User: The target is the Activator of HSP90 ATPase from Zoogloea, possibly one domain of it: MMPPSPDGETAAGLQFTLVRYLDAPREKVFRMWSEPQLFRAWSAPTGFRVSVGTSDFRPGGAWHCHMVAPDGTAHRAGGLYLDILAPESIVMSHSWEDANGQRSPETCLSVSLDALGERTRLSLHQGLFADEAERDGHQAGWSECLDALADQLHALAAQERSG

The starting minibinder is: MSYEEFFERFEEFRELFEEYSPPLSRFFRRKEERFEEVLESGEEISEEILEYYERLFELVRRIFRHRLE

In silico complex, binder last:
């Protein structure tokens, strides 16, 4: 029997789902996405630094997240919010801008938060990828980010319960 | 746009994204269901709401153009 996976099955088409159980109430987890300063604290894969993060957090608003790789290469993510239902869901477009200003094909990133008492089940889905390599790269990057977020929130929750 | 045309757009986008982005497909289903609820209540849908949906459809077409053409 395989151990339970927090991540969902890959559905038809190029897409993925990641699941994490977070030791924080849904409203606190939602702020980690909705406030750029908080989002920057956990949202870079290992070795990357977030250099710029901006967000017009409303339907139709634009968001930008610029990262710097360990080798100094800049990576510019951005898109538009399609729907926001606070504190439970965010749907937005996602693409990369290269050094020449060309954007990769748009994907759709969706975040769902289900309240489980004082904890939250976070589900992240991204789809509409152009190919498997792009999907797999994004899945790996988001998996690292969500592990870091979960660890941060679990450590804070353990501190609060013991103190 | 007529109400019939709005329903055609909701159905079009739901079906288009069903395989490749189930959450986006469900998003359009939710909007369609809300639209239906208002009409079933006997109320007119306000011009503000109709403009919102028209802009949403244009936004989706612009963002995901390569998937729609």
């Amino acid at each position: 029997m395989m151990p339970p996976s927090p991540d969902g099955e890959t559905a038809a088409g190029l897409q993925f789902t990641l699941v994490r159980y977070l030791d924080a109430p849904r409203e606190k987890v939602f702020r980690m996405w909705s406030e750029p300063q908080l989002f920057r604290a956990w949202s870079a894969p290992t070795g990357f630094r977030v250099s710029v993060g901006t967000s017009d957090f409303r339907p139709g608003g634009a968001w930008h997240c610029h990262m710097v790789a360990p080798d100094g290469t800049a990576h510019r993510a951005g898109g538009l919010y399609l729907d926001i239902l606070a504190p439970e869901s965010i749907v937005m477009s996602h693409s990369w801008e290269d050094a020449n200003g060309q954007r990769s094909p748009e994907t759709c990133l969706s975040v769902s938060l289900d309240a489980l008492g004082e904890r939250t089940r976070l589900s992240l889905h991204q789809g509409l990828f152009a190919d498997e390599a792009e999907r797999d790269g994004h899945q790996a990057g988001w998996s690292e980010c969500l592990d870091a977020l979960a660890d941060q929130l679990h450590a804070l929750a353990a501190q609060e319960r013991s103190g | 746009m007529s109400y019939e045309e709005f329903f055609e757009r909701f159905e079009e986008f739901r079906e288009l994204f069903e395989e490749y982005s189930p959450p986006l497909s469900r998003f359009f289903r939710r909007k369609e269901e809300r639209f239906e609820e208002v009409l079933e209540s006997g109320e007119e849908i306000s011009e503000e709401i109709l403009e919102y949906y028209e802009r949403l459809f244009e936004l989706v077409r612009r963002i995901f153009r390569h998937r729609l053409e």

Model: All structures and changes in binding described here are computed, not measured.

User: What does R67F do?

Model: Predicted affinity is much higher, and this design becomes the running best. In the binder's third helix, Arg67 lies against target Leu128 and hydrogen-bonds to the backbone of Leu128 and Phe129. Phe67 gives up those bonds but keeps the leucine contact, so a flat, nonpolar ring probably suits this loop better. Elsewhere, binder Arg30 gains a salt bridge to target Asp83 and binder Phe64 reaches Ser93, while binder Glu19, Tyr20 and Ile63 lose some packing.

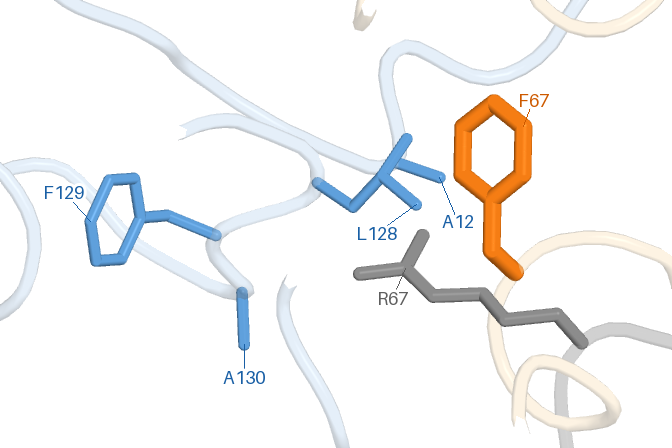
R67F beside target Ala12, Leu128, Phe129 and Ala130, with the old side chain gray, the new one orange and target residues blue. Here and below, any dashes link polar atoms that lie close in one sampled model; the discussion ignores those that don't recur across predictions.

User: And Y20W, in the first helix?

Model: It scores below the running best. Binder Tyr20 rests on target Gly13, whereas tryptophan lies against Met2, Thr10, Ala11 and Ala12. The larger ring may fit poorly at the glycine, and its new contacts apparently don't compensate.

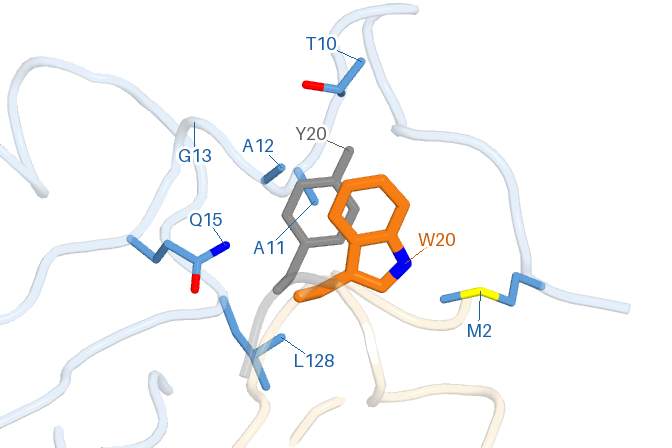
Y20W with target Met2, Thr10 to Gly13, Gln15 and Leu128.

User: How does F17L/F64W fare?

Model: It comes out far behind in the prediction, with no reliable placement on the target. Binder Phe17, in the first helix, normally touches target Leu128. Phe64, in the third, nestles among target Leu82, Ser93, Glu106, Thr107, Cys108 and Leu128. Tryptophan may be too bulky there, but either substitution could be responsible.

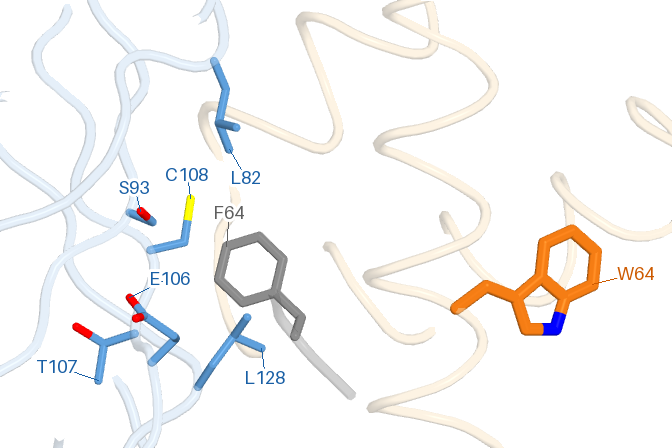
F64W laid onto the earlier design's pose, with target Leu82, Ser93, Glu106 to Cys108 and Leu128.

User: What about F17I/S21R?

Model: This pair is expected to reduce affinity sharply, and the binding arrangement becomes uncertain. Binder Phe17 and Ser21, in the loop after the first helix, both contact target Leu128. Losing the ring or crowding the loop with arginine could disturb that patch.

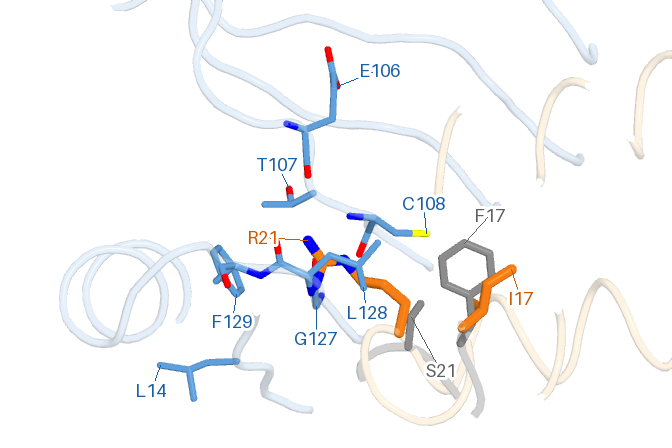
S21R and F17I laid onto the earlier design's pose, with target Leu14, Glu106 to Cys108 and Gly127 to Phe129.

User: What happens with F67I?

Model: Predicted affinity is far lower, and no dependable complex emerges. Since this substitution stands alone, being hydrophobic is evidently not enough at binder position 67. Isoleucine, shorter and branched near the backbone, probably cannot cover target Leu128 as phenylalanine does, nor can it make arginine's hydrogen bonds.

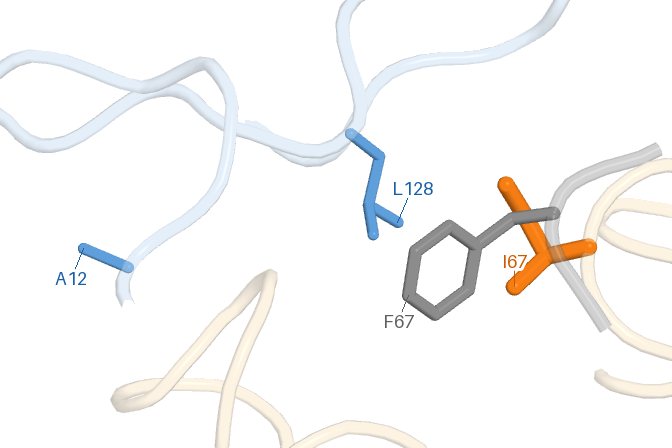
F67I with target Ala12 and Leu128.

User: And L56Y?

Model: The design comes out behind in the prediction. Leu56, in the binder's third helix, has no consistent target contact. Tyrosine adds a hydrogen bond to the backbone of target Leu82, and binder His66 gains contact with Glu106. These gains don't explain the decline.

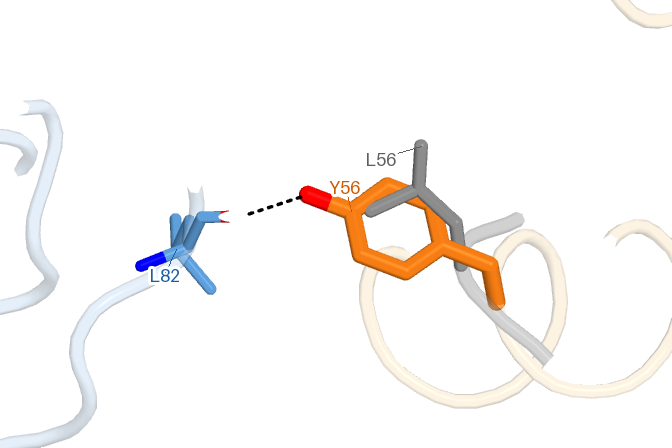
L56Y beside target Leu82.

User: What is the result of E19D/L59K?

Model: It scores above the running best and replaces it. At binder position 19, in the first helix, aspartate keeps glutamate's backbone hydrogen bond to target Gln15. In the third helix, Leu59 leans on target Leu80, while Lys59 only grazes Gly60. The contacts offer no clear reason for the improvement, and neither substitution can be credited alone.

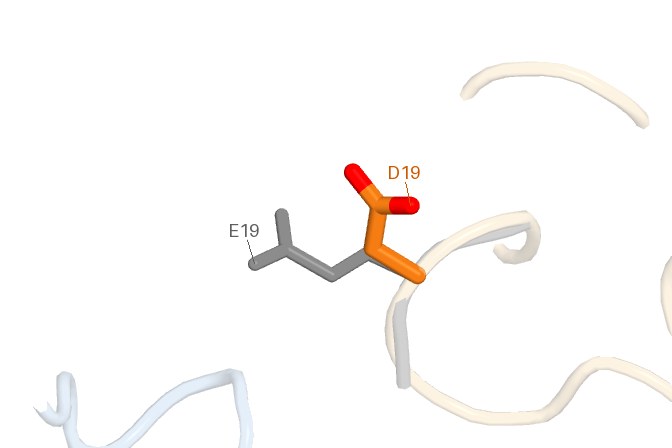
E19D, with no target residue near enough to draw.

User: How about F17M/D19E/L24F?

Model: Predicted affinity is much lower, with no trustworthy docked structure. Position 19 merely returns to a glutamate that was tolerated before, so suspicion falls on the other substitutions. Methionine removes binder Phe17's ring from target Leu128, and phenylalanine may overfill the space where Leu24, in the binder's second helix, meets target Cys108.

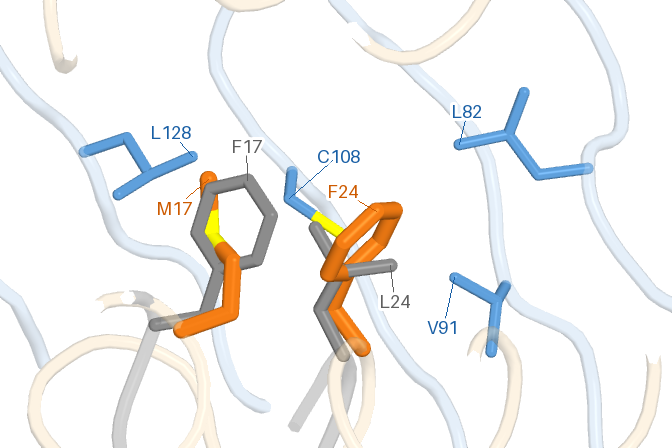
L24F and F17M with target Leu82, Val91, Cys108 and Leu128.

User: What does S21G/R30L/F67S do?

Model: It scores far below the running best, and the binder's position can't be predicted reliably. Binder Ser21 and Phe67 both touch target Leu128, and their replacements offer less surface. Arg30, in the second helix, contacts target Leu85 and forms a salt bridge with Asp83 that leucine cannot make. Any of these changes could contribute.

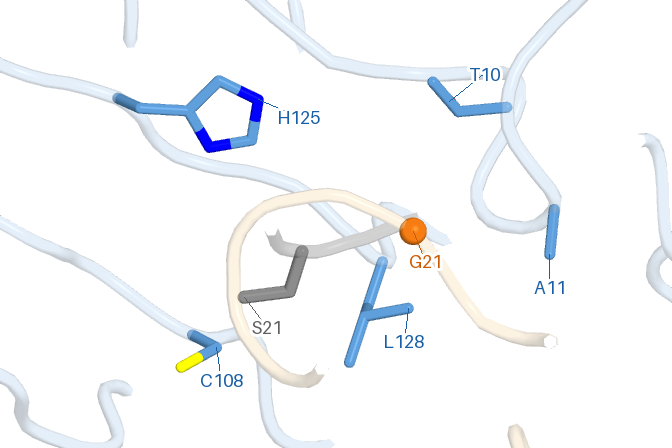
S21G with target Thr10, Ala11, Cys108, His125 and Leu128.

User: And S21D/F27M/R62E?

Model: This design comes out far ahead in the prediction and is the new running best. Where binder Ser21 touches only target Leu128, Asp21 also reaches Cys108 and His125. In the second helix, Phe27 lies against target Asp83, while flexible Met27 extends to the nonpolar Leu82 and Val91 as well. Position 62, in the third helix, has no lasting contact either way.

Binder Tyr20 also gains a backbone hydrogen bond to target Gln15, Lys31 packs against Asp83, and Lys59 meets Leu80. A closer fit along the target's strands plausibly explains the gain, though the credit belongs to the set.

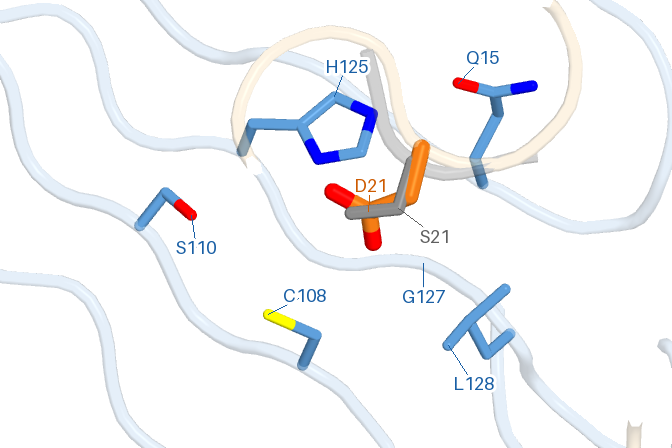
S21D with target Gln15, Cys108, Ser110, His125, Gly127 and Leu128.

User: What about S2T/F13L/I49E?

Model: These substitutions are expected to reduce affinity. They sit at the binder's N-terminus and in its first and third helices, none in sustained contact with the target. Binder Lys31 loses its packing against target Asp83. Replacing Phe13 and Ile49 might unsettle the helical bundle, but the contacts say little.

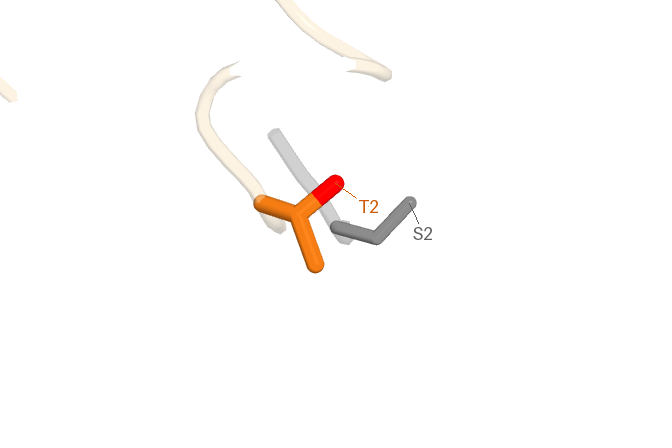
S2T, with no target residue within drawing range.

User: How does H66N/L68R compare?

Model: Predicted affinity is about the same, so the running best stays. Near the end of the binder's third helix, asparagine loses His66's contact with target Pro105, and neither residue at position 68 engages the target. Binder Phe64 also slips off Ser93. These particular contacts seem dispensable.

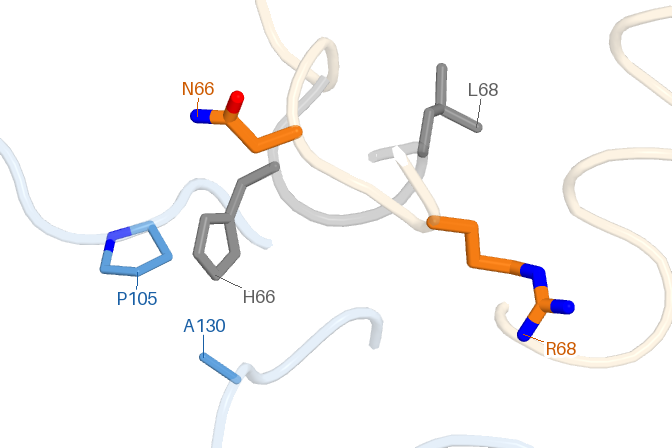
H66N and L68R with target Pro105 and Ala130.

User: What does F17L/F64W do on the current running best?

Model: It scores far below it, as on the earlier background, but now there is a structure to inspect. Binder Leu17 loses target Leu128, and Trp64 keeps only Leu128 from phenylalanine's broad set of neighbors. Binder Asp21 leaves Cys108 and Leu128, and Met27 leaves Leu82.

New hydrogen bonds join binder Asp21 to target His125 and binder Tyr52 to Asp83, and binder Leu56 meets Leu82. They apparently cannot replace the central packing.

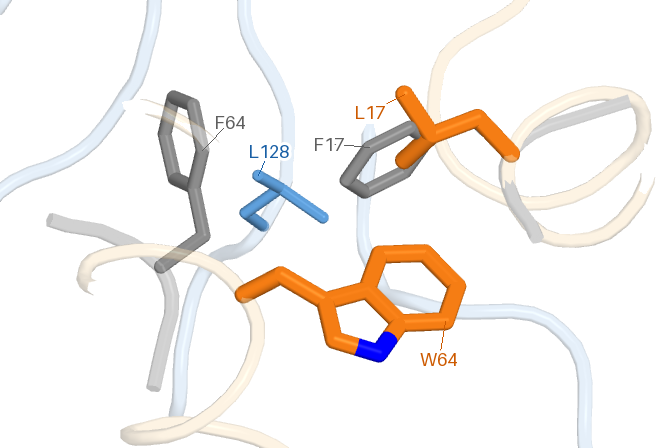
F64W and F17L beside target Leu128, with the old binder laid onto the new pose.

User: And Y3N/R61E?

Model: The pair comes out behind in the prediction. Binder positions 3 and 61, in the first and third helices, make no regular target contact before or after, so the interface doesn't account for it. An effect on the binder's fold or charge is possible.

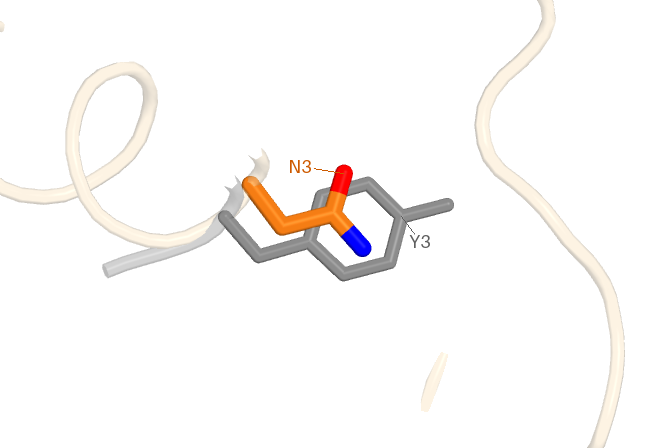
Y3N, with no target residue close enough to show.

User: What happens with F17Q/Y52F?

Model: It is expected to reduce affinity greatly, and the binder shifts on the target. Polar Gln17 only brushes target Leu128, where Phe17 sits firmly. In the third helix, Tyr52 skims target Pro59, Leu82 and Asp83, while Phe52 settles on Pro59. Binder Asp21 loses Cys108, and both Met27 and Phe64 lose Leu82. Every design that replaces Phe17 falls far behind, which suggests its ring matters, although it is never changed alone.

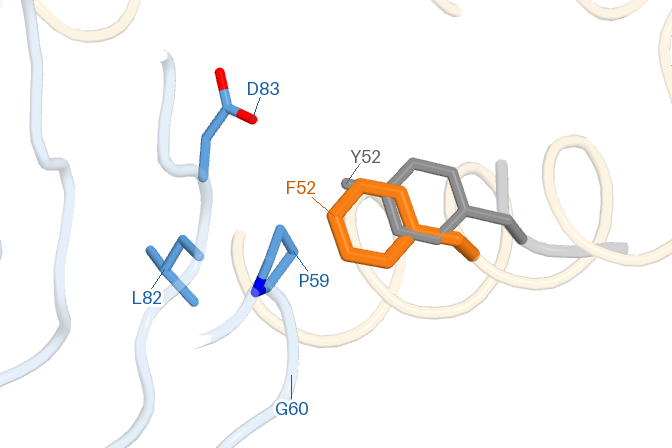
Y52F with target Pro59, Gly60, Leu82 and Asp83.

User: How about F64M/F67N?

Model: Predicted affinity is lower. Binder Met64 keeps only a glancing contact with target Leu128, vacating the rest of Phe64's site, and Asp21 loses Cys108. Asn67 stays against Leu128 and hydrogen-bonds to the backbone of Glu106 and Leu128. Binder Lys59 gains packing and a salt bridge with Glu106, and Leu56 reaches Leu82. These additions may cushion the loss of the rings without making up for it.

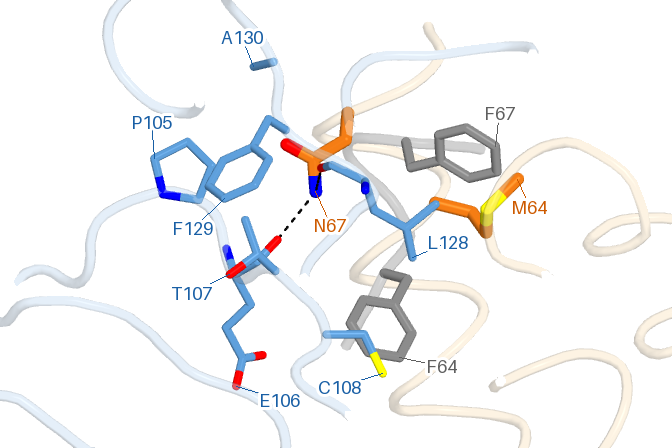
F64M and F67N with target Pro105 to Cys108 and Leu128 to Ala130.

User: Which design is best overall?

Model: The one carrying R67F, E19D/L59K and S21D/F27M/R62E. Its predicted affinity is far higher than the starting design's, and its interface is modelled with confidence. Its sequence is: MSYEEFFERFEEFRELFEDYDPPLSRMFRRKEERFEEVLESGEEISEEILEYYERLFEKVREIFRHFLE

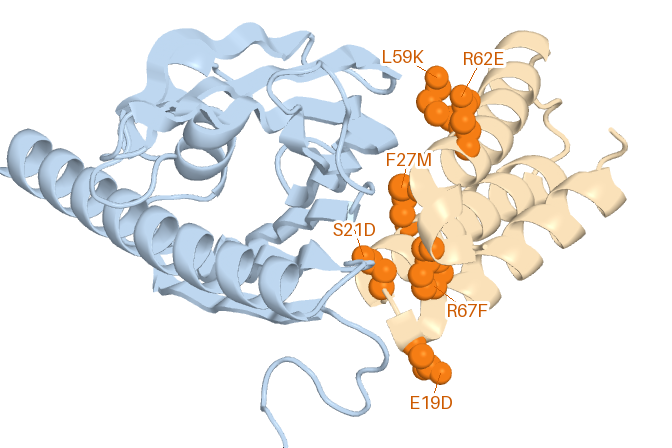
The final complex, with the target pale blue, the binder pale orange and side chains that differ from the start as orange spheres.

User: What does this target want from a binder?

Model: The predictions favor phenylalanine at binder positions 17, 64 and 67, gathered around target Leu128, with Phe64 also spanning Leu82, Ser93 and Glu106 to Cys108. The evidence is most direct at 67, where single substitutions put phenylalanine well above arginine and isoleucine.

Along the target's strands, they favor a small acidic Asp21 near Cys108 and His125 and a flexible, nonpolar Met27 against Leu82 and Val91, though these arrive together. The best design also keeps binder Pro23 on Ser110 and His125, Leu24 on Cys108, and Ile63 on Ser93 and Glu106. Its positively charged Arg30 and Lys31 pair with target Asp83, and the backbone of Asp19 and Tyr20 bonds to target Gln15. Binder positions 66 and 68 appear tolerant.

The predictions argue against tryptophan at 20, tyrosine at 56 and, less directly, bulkier rings at 24 or 64. They also discourage trading the central phenylalanines for extra polar contacts, or assuming that residues away from the interface can be changed freely.